# Mutating a minibinder against an OmpA-like domain-containing protein

The target was an OmpA-like domain-containing protein from Alphaproteobacteria.

Target sequence: MGRHAWPIIIAMCVALAACLDNQQALQSSDPIYTMVFFATDSVTLNKRAQDQLTNTVKEPTPPIRAALQPNSKAKICVTGHTDKVGPETINKEVAQRRADAVAKYLVGLGVPEQRIVTASLGSSKPLVVTGPGVPEISNRRVEVVFGC

Starting binder sequence: EESEEELEKRALKLIDEAIEEAKKKGDKDGVEVLKAVKENRKDADKLREILDEKNKKDPKGESKESAAAIIKFIPMLYGDMGAITVRMPKDAQ

Computed backbone of the complex, before any changes:
Amino acid sequence: MGRHAWPIIIAMCVALAACLDNQQALQSSDPIYTMVFFATDSVTLNKRAQDQLTNTVKEPTPPIRAALQPNSKAKICVTGHTDKVGPETINKEVAQRRADAVAKYLVGLGVPEQRIVTASLGSSKPLVVTGPGVPEISNRRVEVVFGC
Amino acid sequence: EESEEELEKRALKLIDEAIEEAKKKGDKDGVEVLKAVKENRKDADKLREILDEKNKKDPKGESKESAAAIIKFIPMLYGDMGAITVRMPKDAQ
Repeated sequence: MGRHAWPIIIAMCVALAACLDNQQALQSSDPIYTMVFFATDSVTLNKRAQDQLTNTVKEPTPPIRAALQPNSKAKICVTGHTDKVGPETINKEVAQRRADAVAKYLVGLGVPEQRIVTASLGSSKPLVVTGPGVPEISNRRVEVVFGC
Repeated sequence: EESEEELEKRALKLIDEAIEEAKKKGDKDGVEVLKAVKENRKDADKLREILDEKNKKDPKGESKESAAAIIKFIPMLYGDMGAITVRMPKDAQ
């Protein structure tokens, strides 16, 4: 995707090609996930997570920079997840609190709150499939998608 | 609960399987990134540098399997990894 593409897209055409290039870039970009990981039952962003989120927003790669432009209509989806330890009602609540913590941090970095959409999937969409009751660090996460 | 040694063993098995799968598919970019992650697995700051470099470049040739393995592998070793940013193909969920 875009492996050879820069001379084609940018140098070439007038108003019409700019419109097509913009649409092609949006359709052809693979999503960028920022995944924030949590200890069991934690909803706290540790210092490393904060620093990495700050770097992502303040020194963004080009696709994230495009999504963060003030005139962009792109949403930023912040979805919370848990592993399969404990009751699902608690997992849904913990996942939402994780998403809210990340969303609050992003707002503090200058991301407009109206562009952020939070959700909780509890343990229903694991990154690593496990049986019930199995702790799994990779599943205790928030997924942030810039341009959902 | 898995011990650190058990987590490392499972993580190494995961990354080795992903490297072999990437080789079978001719995913040269995936093989390169996966090997770098494996070789630097005990240095969290170096792993972050590898991921940052990957994300700054356009990772056009990287398969969804390679991206998924990276996302699964690193937290297994570093519960305090904080956050990881990875470009994933749309079918990698």

Every structure and every effect on binding described here was computed, not measured in an experiment.

## Round 1: Asp58Ala/Ala83Glu

Asp58Ala/Ala83Glu ranked far worse than the starting design, which remained the reference. In the binder's strand, Ala83 had nestled against target Val36 and Gln52 and made a backbone hydrogen bond to the latter, whereas loop residue Asp58 had no lasting target contact. The variant could not be placed reliably on the target. A larger, charged side chain may have fitted poorly beside target Val36, although the two mutations were not separated.

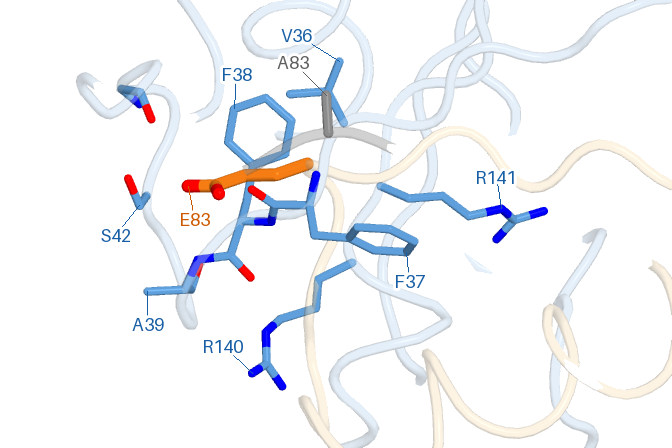
Ala83Glu laid onto the reference pose, with the old side chain gray, the new one orange, and target residues including Val36 and Phe37 blue. Only one of the repeated predictions is pictured each time, with dashes for its possible hydrogen bonds; the text counts only contacts that most of the models share.

## Round 2: Arg48Leu/Ala83Phe

Arg48Leu/Ala83Phe underperformed the reference in silico by a wide margin and was dropped. Binder Arg48, in helix 3, had shared target Gln52 with Ala83 as a packing partner, and no dependable complex emerged once both were replaced. Glutamate and phenylalanine have little in common except being larger than alanine, so the first two rounds suggested limited room at binder position 83.

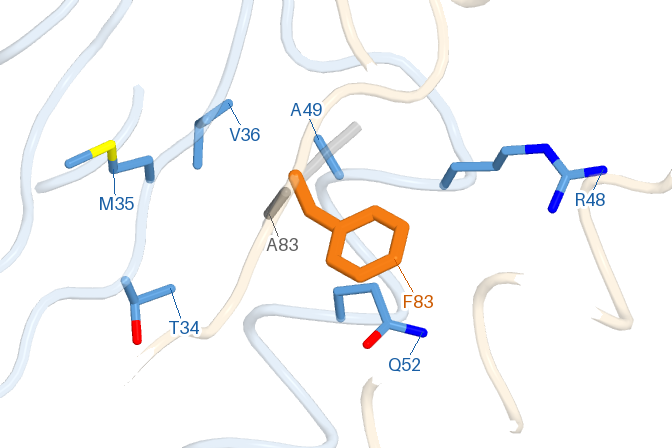
Ala83Phe with target residues including Val36, Ala49 and Gln52.

## Round 3: Leu47Ile/Ser66Thr

With Leu47Ile/Ser66Thr, the design ranked better and became the reference. Neither position, in binder helices 3 and 4 respectively, held a steady target contact before or after. Elsewhere, binder Pro59 and Gly61 gained backbone hydrogen bonds to target Asp30, and binder Ile71 reached target Phe37, while binder Asp80 lost its hydrogen bond to target Asn46. Both new side chains branch close to the backbone and may have acted indirectly, by adjusting the binder's own packing.

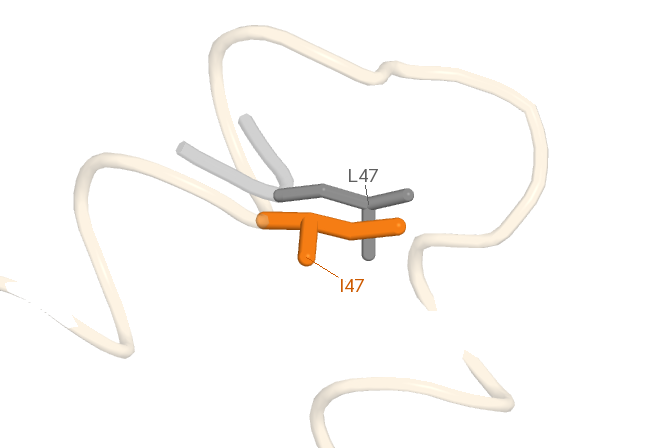
Leu47Ile, with no target residue near enough to be drawn.

## Round 4: Arg48Leu/Lys56Arg

Arg48Leu/Lys56Arg outperformed the reference in silico, and both helix 3 mutations were carried forward. Binder Arg48 had hydrogen-bonded to target Gln52 but lay near the target's own Arg48. Leucine gave up that bond, kept the packing and removed the meeting of positive charges. Binder Lys56 had only grazed target Thr61, whereas arginine rested against it and hydrogen-bonded to the backbone of target Glu59. Binder Asp80 also gained a backbone hydrogen bond to target Asn46.

Either mutation could have supplied the gain. Since Leu48 was tolerated here, Ala83Phe became the likelier cause of the setback in round 2.

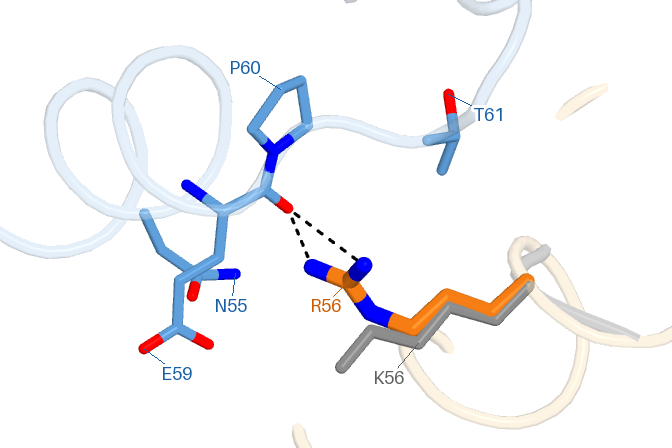
Lys56Arg with target Asn55, Glu59, Pro60 and Thr61.

## Round 5: Met76Glu/Met88Gln

The Met76Glu/Met88Gln variant ranked far worse and was discarded. Binder Met76, in helix 4, had brushed target Ile137 and Ser138. Binder Met88, just beyond the strand, had paired its backbone with target Pro31 and leaned on target Tyr33. The variant's position was too uncertain to reveal new contacts. Making both methionines polar may have cost hydrophobic packing, either at the interface or within the binder.

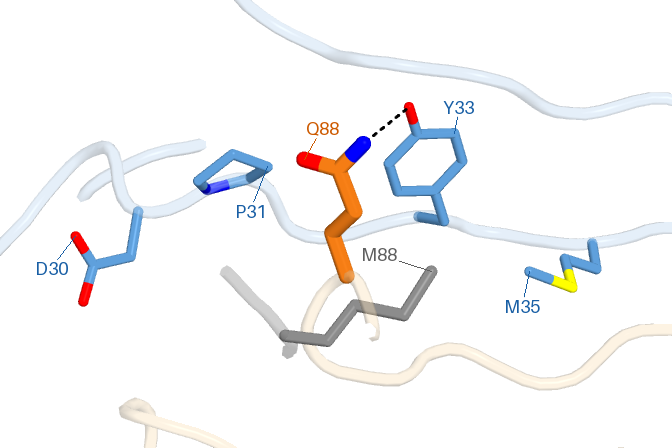
Met88Gln with target Asp30, Pro31, Tyr33 and Met35.

## Round 6: Glu62Leu/Pro75Asn

Glu62Leu/Pro75Asn ranked far better and gave a new reference. Binder loop position 62 had no persistent target contact with either side chain. In helix 4, Pro75 had packed against target Phe37 and Ile137, while asparagine kept Ile137 and hydrogen-bonded to target Ser138.

The wider interface shifted too. Binder Ala68 met target Leu127, binder Met88 reached target Met35, and binder Lys72 exchanged packing against Leu127 for a salt bridge with target Glu136. Binder Asp45 and Arg56 lost their links to target Arg48 and Glu59, respectively. Proline lacks the backbone NH used in helical hydrogen bonding, so replacing it may have eased the helix, but Leu62 could also have contributed.

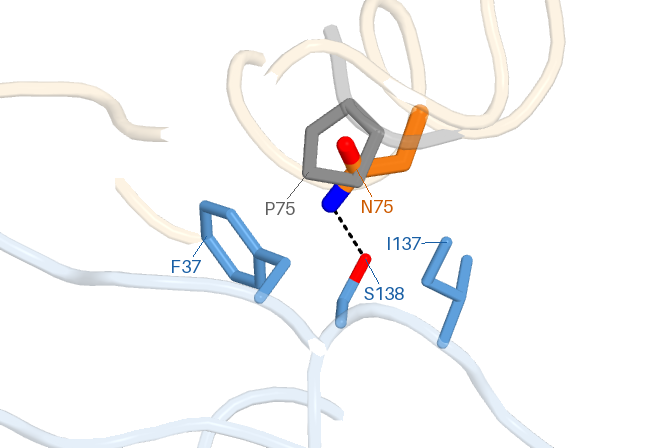
Pro75Asn with target Phe37, Ile137 and Ser138.

## Round 7: Lys60Val/Val86Ile

Lys60Val/Val86Ile ranked about level with the reference and was not kept. Binder loop residue Lys60 had skimmed target Ser28 and Asp30, and valine skimmed only Asp30. In the binder's strand, Ile86 preserved the backbone hydrogen bond to target Tyr33. Valine and isoleucine both favor strands, which probably made the exchange easy to accommodate.

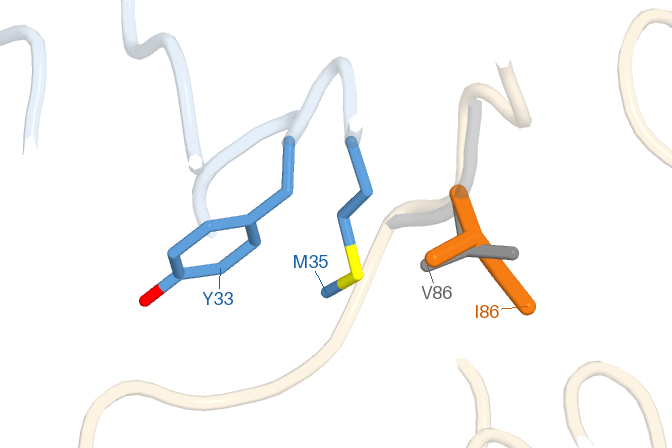
Val86Ile with target Tyr33 and Met35.

## Round 8: Ile71Val/Gln93Ser

Ile71Val/Gln93Ser left the ranking essentially unchanged, so the reference stood. From binder helix 4, Ile71 had covered target Met35, Phe37 and Leu127, and the shorter valine kept the last two. At the binder's C-terminus, Gln93 had made a backbone hydrogen bond to target Lys125, which serine scarcely touched. The hydrophobic patch apparently accepted a slightly smaller nonpolar partner.

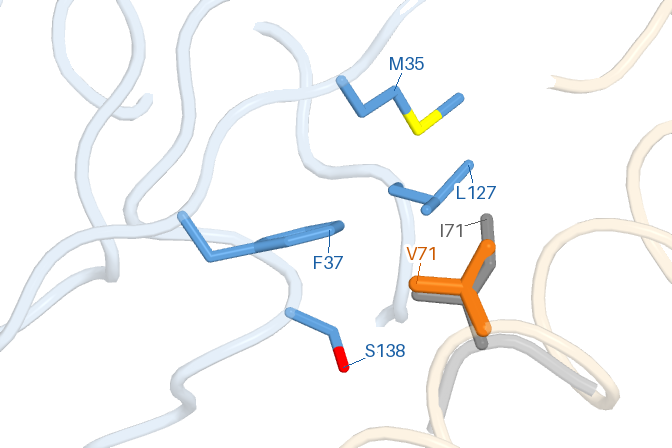
Ile71Val with target Met35, Phe37, Leu127 and Ser138.

## Round 9: Lys60Gly/Ile71Arg

In silico, Lys60Gly/Ile71Arg greatly underperformed the reference and was set aside. No trustworthy bound arrangement was found. Unlike valine, arginine at binder position 71 would have brought a long, charged side chain to target Met35, Phe37 and Leu127, which offer little compensation for burying a charge. That seemed the likelier cause, although glycine could also have loosened the binder loop at the lightly engaged position 60.

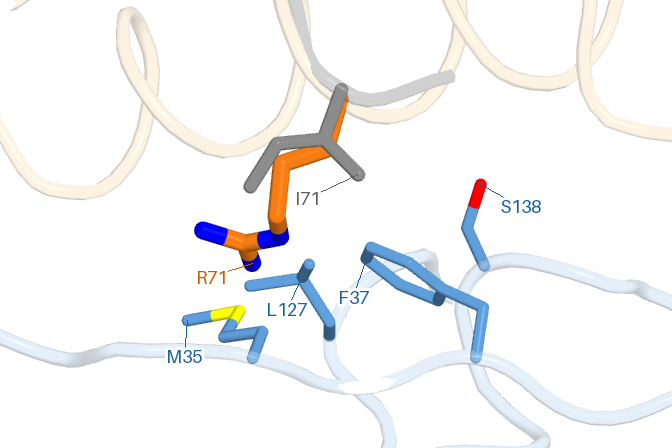
Ile71Arg laid onto the reference pose, with target Met35, Phe37, Leu127 and Ser138.

## Round 10: Gly82Lys/Met88Gln

Gly82Lys/Met88Gln ranked far worse, leaving the reference in place. Just before the binder's strand, Gly82 had formed a backbone hydrogen bond with target Phe37. Lysine lost it and only grazed that segment, while neighboring Ala83 lost its packing against target Val36 and its hydrogen bond to target Gln52. Binder Gln88 retained target Pro31 and Tyr33 but let go of Met35. Glycine's small size and flexibility may have been needed to seat the strand, though the loss at position 88 could also have mattered.

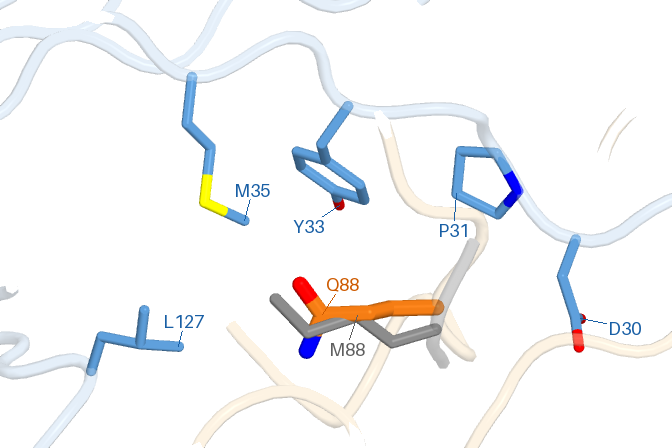
Met88Gln with target residues including Pro31, Tyr33, Met35 and Leu127.

## Round 11: Lys60Ile/Asp80Glu

Lys60Ile/Asp80Glu roughly matched the reference in silico and was not adopted. Binder Ile60 packed against target Ser28, which lysine had hardly reached. Binder loop residue Asp80 had hydrogen-bonded to target Asn46 and Arg48, whereas the longer glutamate rested on target Ala39 and bonded to its backbone. One polar attachment seemed able to stand in for another.

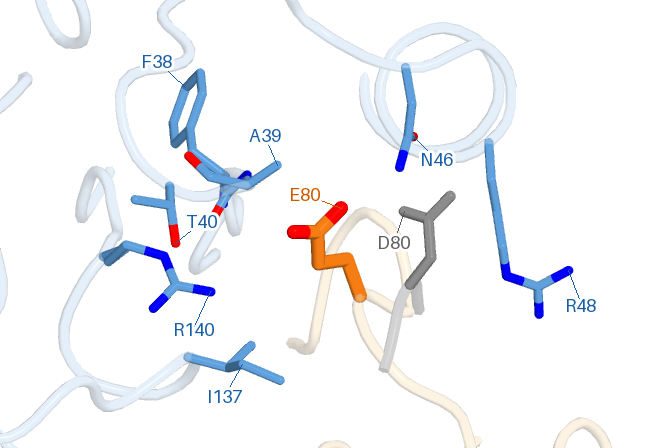
Asp80Glu with target residues including Ala39, Asn46 and Arg48.

## Round 12: Ile84Thr/Arg87Asp

With Ile84Thr/Arg87Asp, the design ranked far worse and was rejected. Both mutations lay in the binder's strand. Ile84 had paired its backbone with target Met35 and packed against target Phe37. Arg87 had lain along target Asp30 and Ile32, hydrogen-bonding to the Asp30 backbone. The variant yielded no reliable complex. Threonine offered less hydrophobic surface, and aspartate would have brought negative charge near target Asp30, so either could have been responsible.

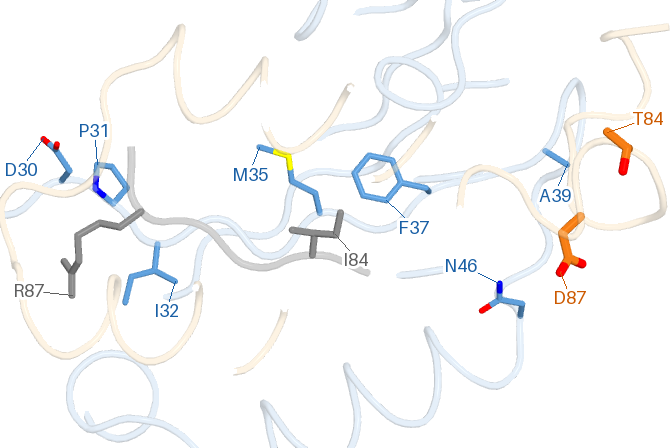
Ile84Thr/Arg87Asp laid onto the reference pose, with target residues including Asp30, Ile32, Met35 and Phe37.

## Round 13: Lys72His/Gln93Arg

Lys72His/Gln93Arg ranked about the same, and the reference was retained. In binder helix 4, His72 still packed against target Val128 but lacked lysine's salt bridge with target Glu136. Binder Arg93 traded a backbone hydrogen bond to target Lys125 for a like charge beside it, while binder Met81 gained a backbone hydrogen bond to target Arg48. Either those charge interactions counted for little or the new bond offset the changes.

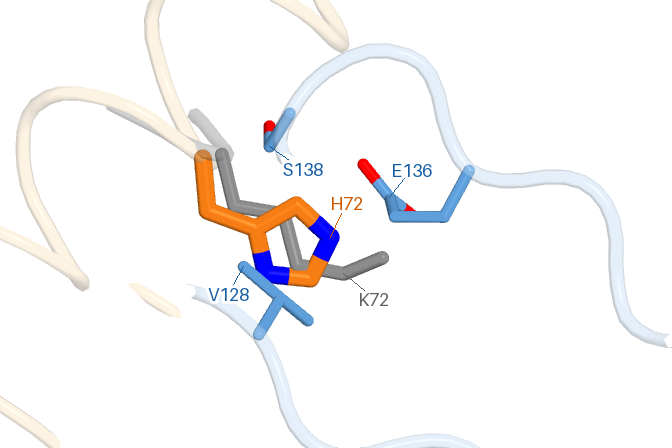
Lys72His with target Val128, Glu136 and Ser138.

## Round 14: Val37Ile/Arg56Lys

Val37Ile/Arg56Lys made no appreciable difference to the ranking and was not carried forward. Position 37, in binder helix 2, had no steady target contact in either form. Binder Arg56 had by now lost the contacts seen in round 4, and lysine merely brushed target Thr61, so there was probably little left to lose.

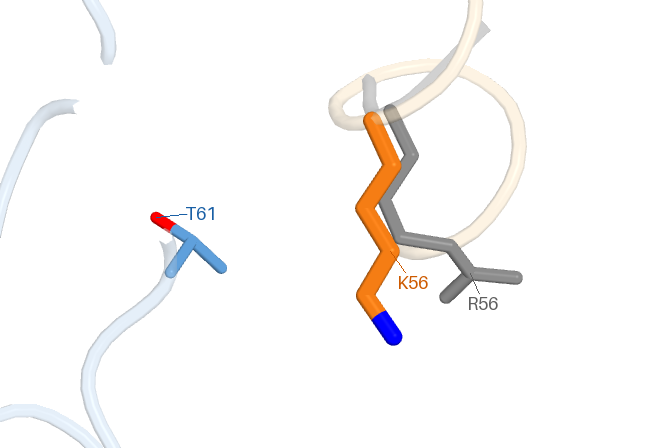
Arg56Lys with target Thr61.

## Round 15: Asn75Pro/Arg87Gln

Asn75Pro/Arg87Gln underperformed heavily in silico and was dropped. Binder Pro75 packed against target Phe37, Ile137 and Ser138 without asparagine's hydrogen bond. Binder Gln87 kept target Ile32 but lost its hold on target Asp30.

Among other shifts, binder Ala68 left target Leu127 and binder Lys72 lost its salt bridge, undoing gains from round 6. Salt bridges from binder Arg10 and Asp45 to target Glu136 and Arg48 returned without rescuing the design. The two rounds together suggested a preference for Asn75, although neither isolated it.

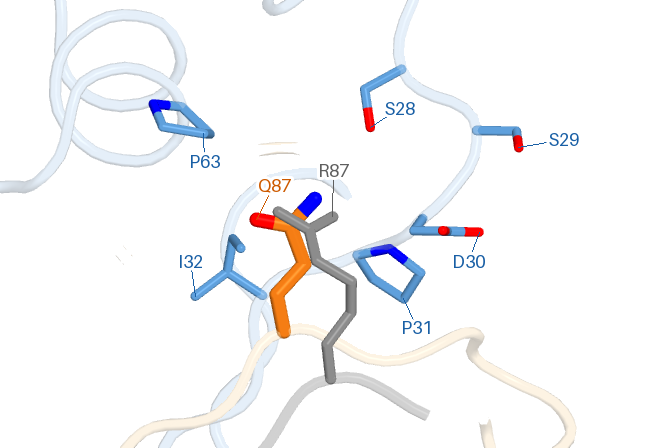
Arg87Gln with target residues including Asp30, Pro31 and Ile32.

## Round 16: Asp80Gly/Arg87His

The Asp80Gly/Arg87His variant ranked worse and did not replace the reference. Binder His87 reproduced arginine's contacts with target Asp30 and Ile32. Binder Gly80, however, lost the hydrogen bonds to target Asn46 and Arg48 and made only glancing contact. This pointed tentatively to position 80, whose losses apparently outweighed the renewed target contacts of binder Asp45 and Arg56.

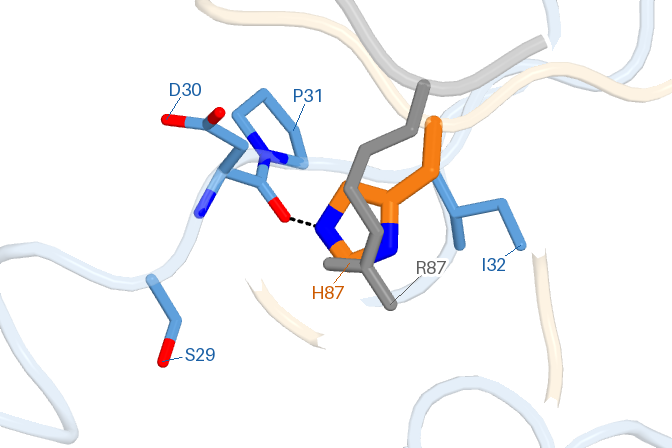
Arg87His with target Ser29, Asp30, Pro31 and Ile32.

## Round 17: Val86Gly/Asp91Thr

Val86Gly/Asp91Thr ranked far worse and was discarded. Binder Val86 had paired with the backbone of target Tyr33, and Asp91, in the binder's tail, had formed a salt bridge with target Lys125. How the variant would sit remained unresolved. Unlike isoleucine, glycine favors strands poorly and may have destabilized the pairing, though removing the Asp91 charge could also have contributed.

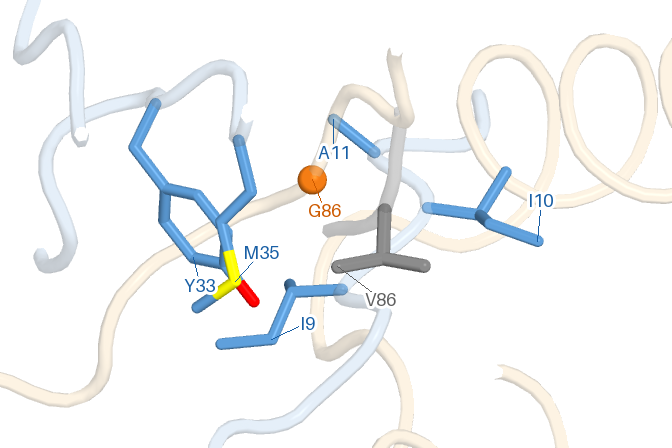
Val86Gly with target residues including Tyr33 and Met35.

## The final design

The best design was the round 6 reference, carrying Leu47Ile/Arg48Leu/Lys56Arg/Glu62Leu/Ser66Thr/Pro75Asn. It ranked far better than the start, and its interface was predicted with confidence.

Final binder sequence: EESEEELEKRALKLIDEAIEEAKKKGDKDGVEVLKAVKENRKDADKILEILDEKNRKDPKGLSKETAAAIIKFINMLYGDMGAITVRMPKDAQ

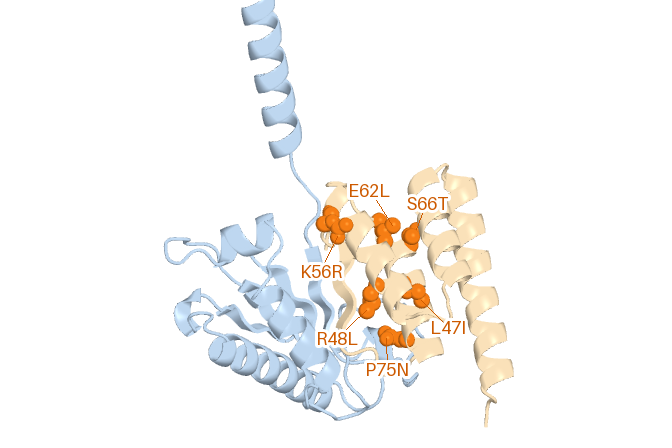
The final complex, with the target pale blue, the binder pale orange and side chains that differ from the start as orange spheres.

## What the target wanted from a binder

Because mutations came in pairs, preferences at single positions remained inferences. The predictions favored a binder segment, residues 82 to 88, that paired its backbone with target Phe37, Met35, Tyr33 and Pro31. Along it, they favored small Gly82 and Ala83, hydrophobic Ile84 and Met88, valine or isoleucine at 86, and a side chain at 87 able to hydrogen-bond to the backbone of target Asp30.

In binder helix 4, they favored isoleucine or valine at 71 against target Phe37 and Leu127, and asparagine over proline at 75 beside target Ser138. Binder position 80 accepted either aspartate or glutamate as a hydrogen-bonding partner, while 56, 72 and 93 tolerated the substitutions tried.

The changes to avoid in the binder, as far as predicted binding went, were bulk at 82 or 83, charge at 71, polar replacements at 76, 84 or 88, aspartate or glutamine at 87, and glycine at 80 or 86.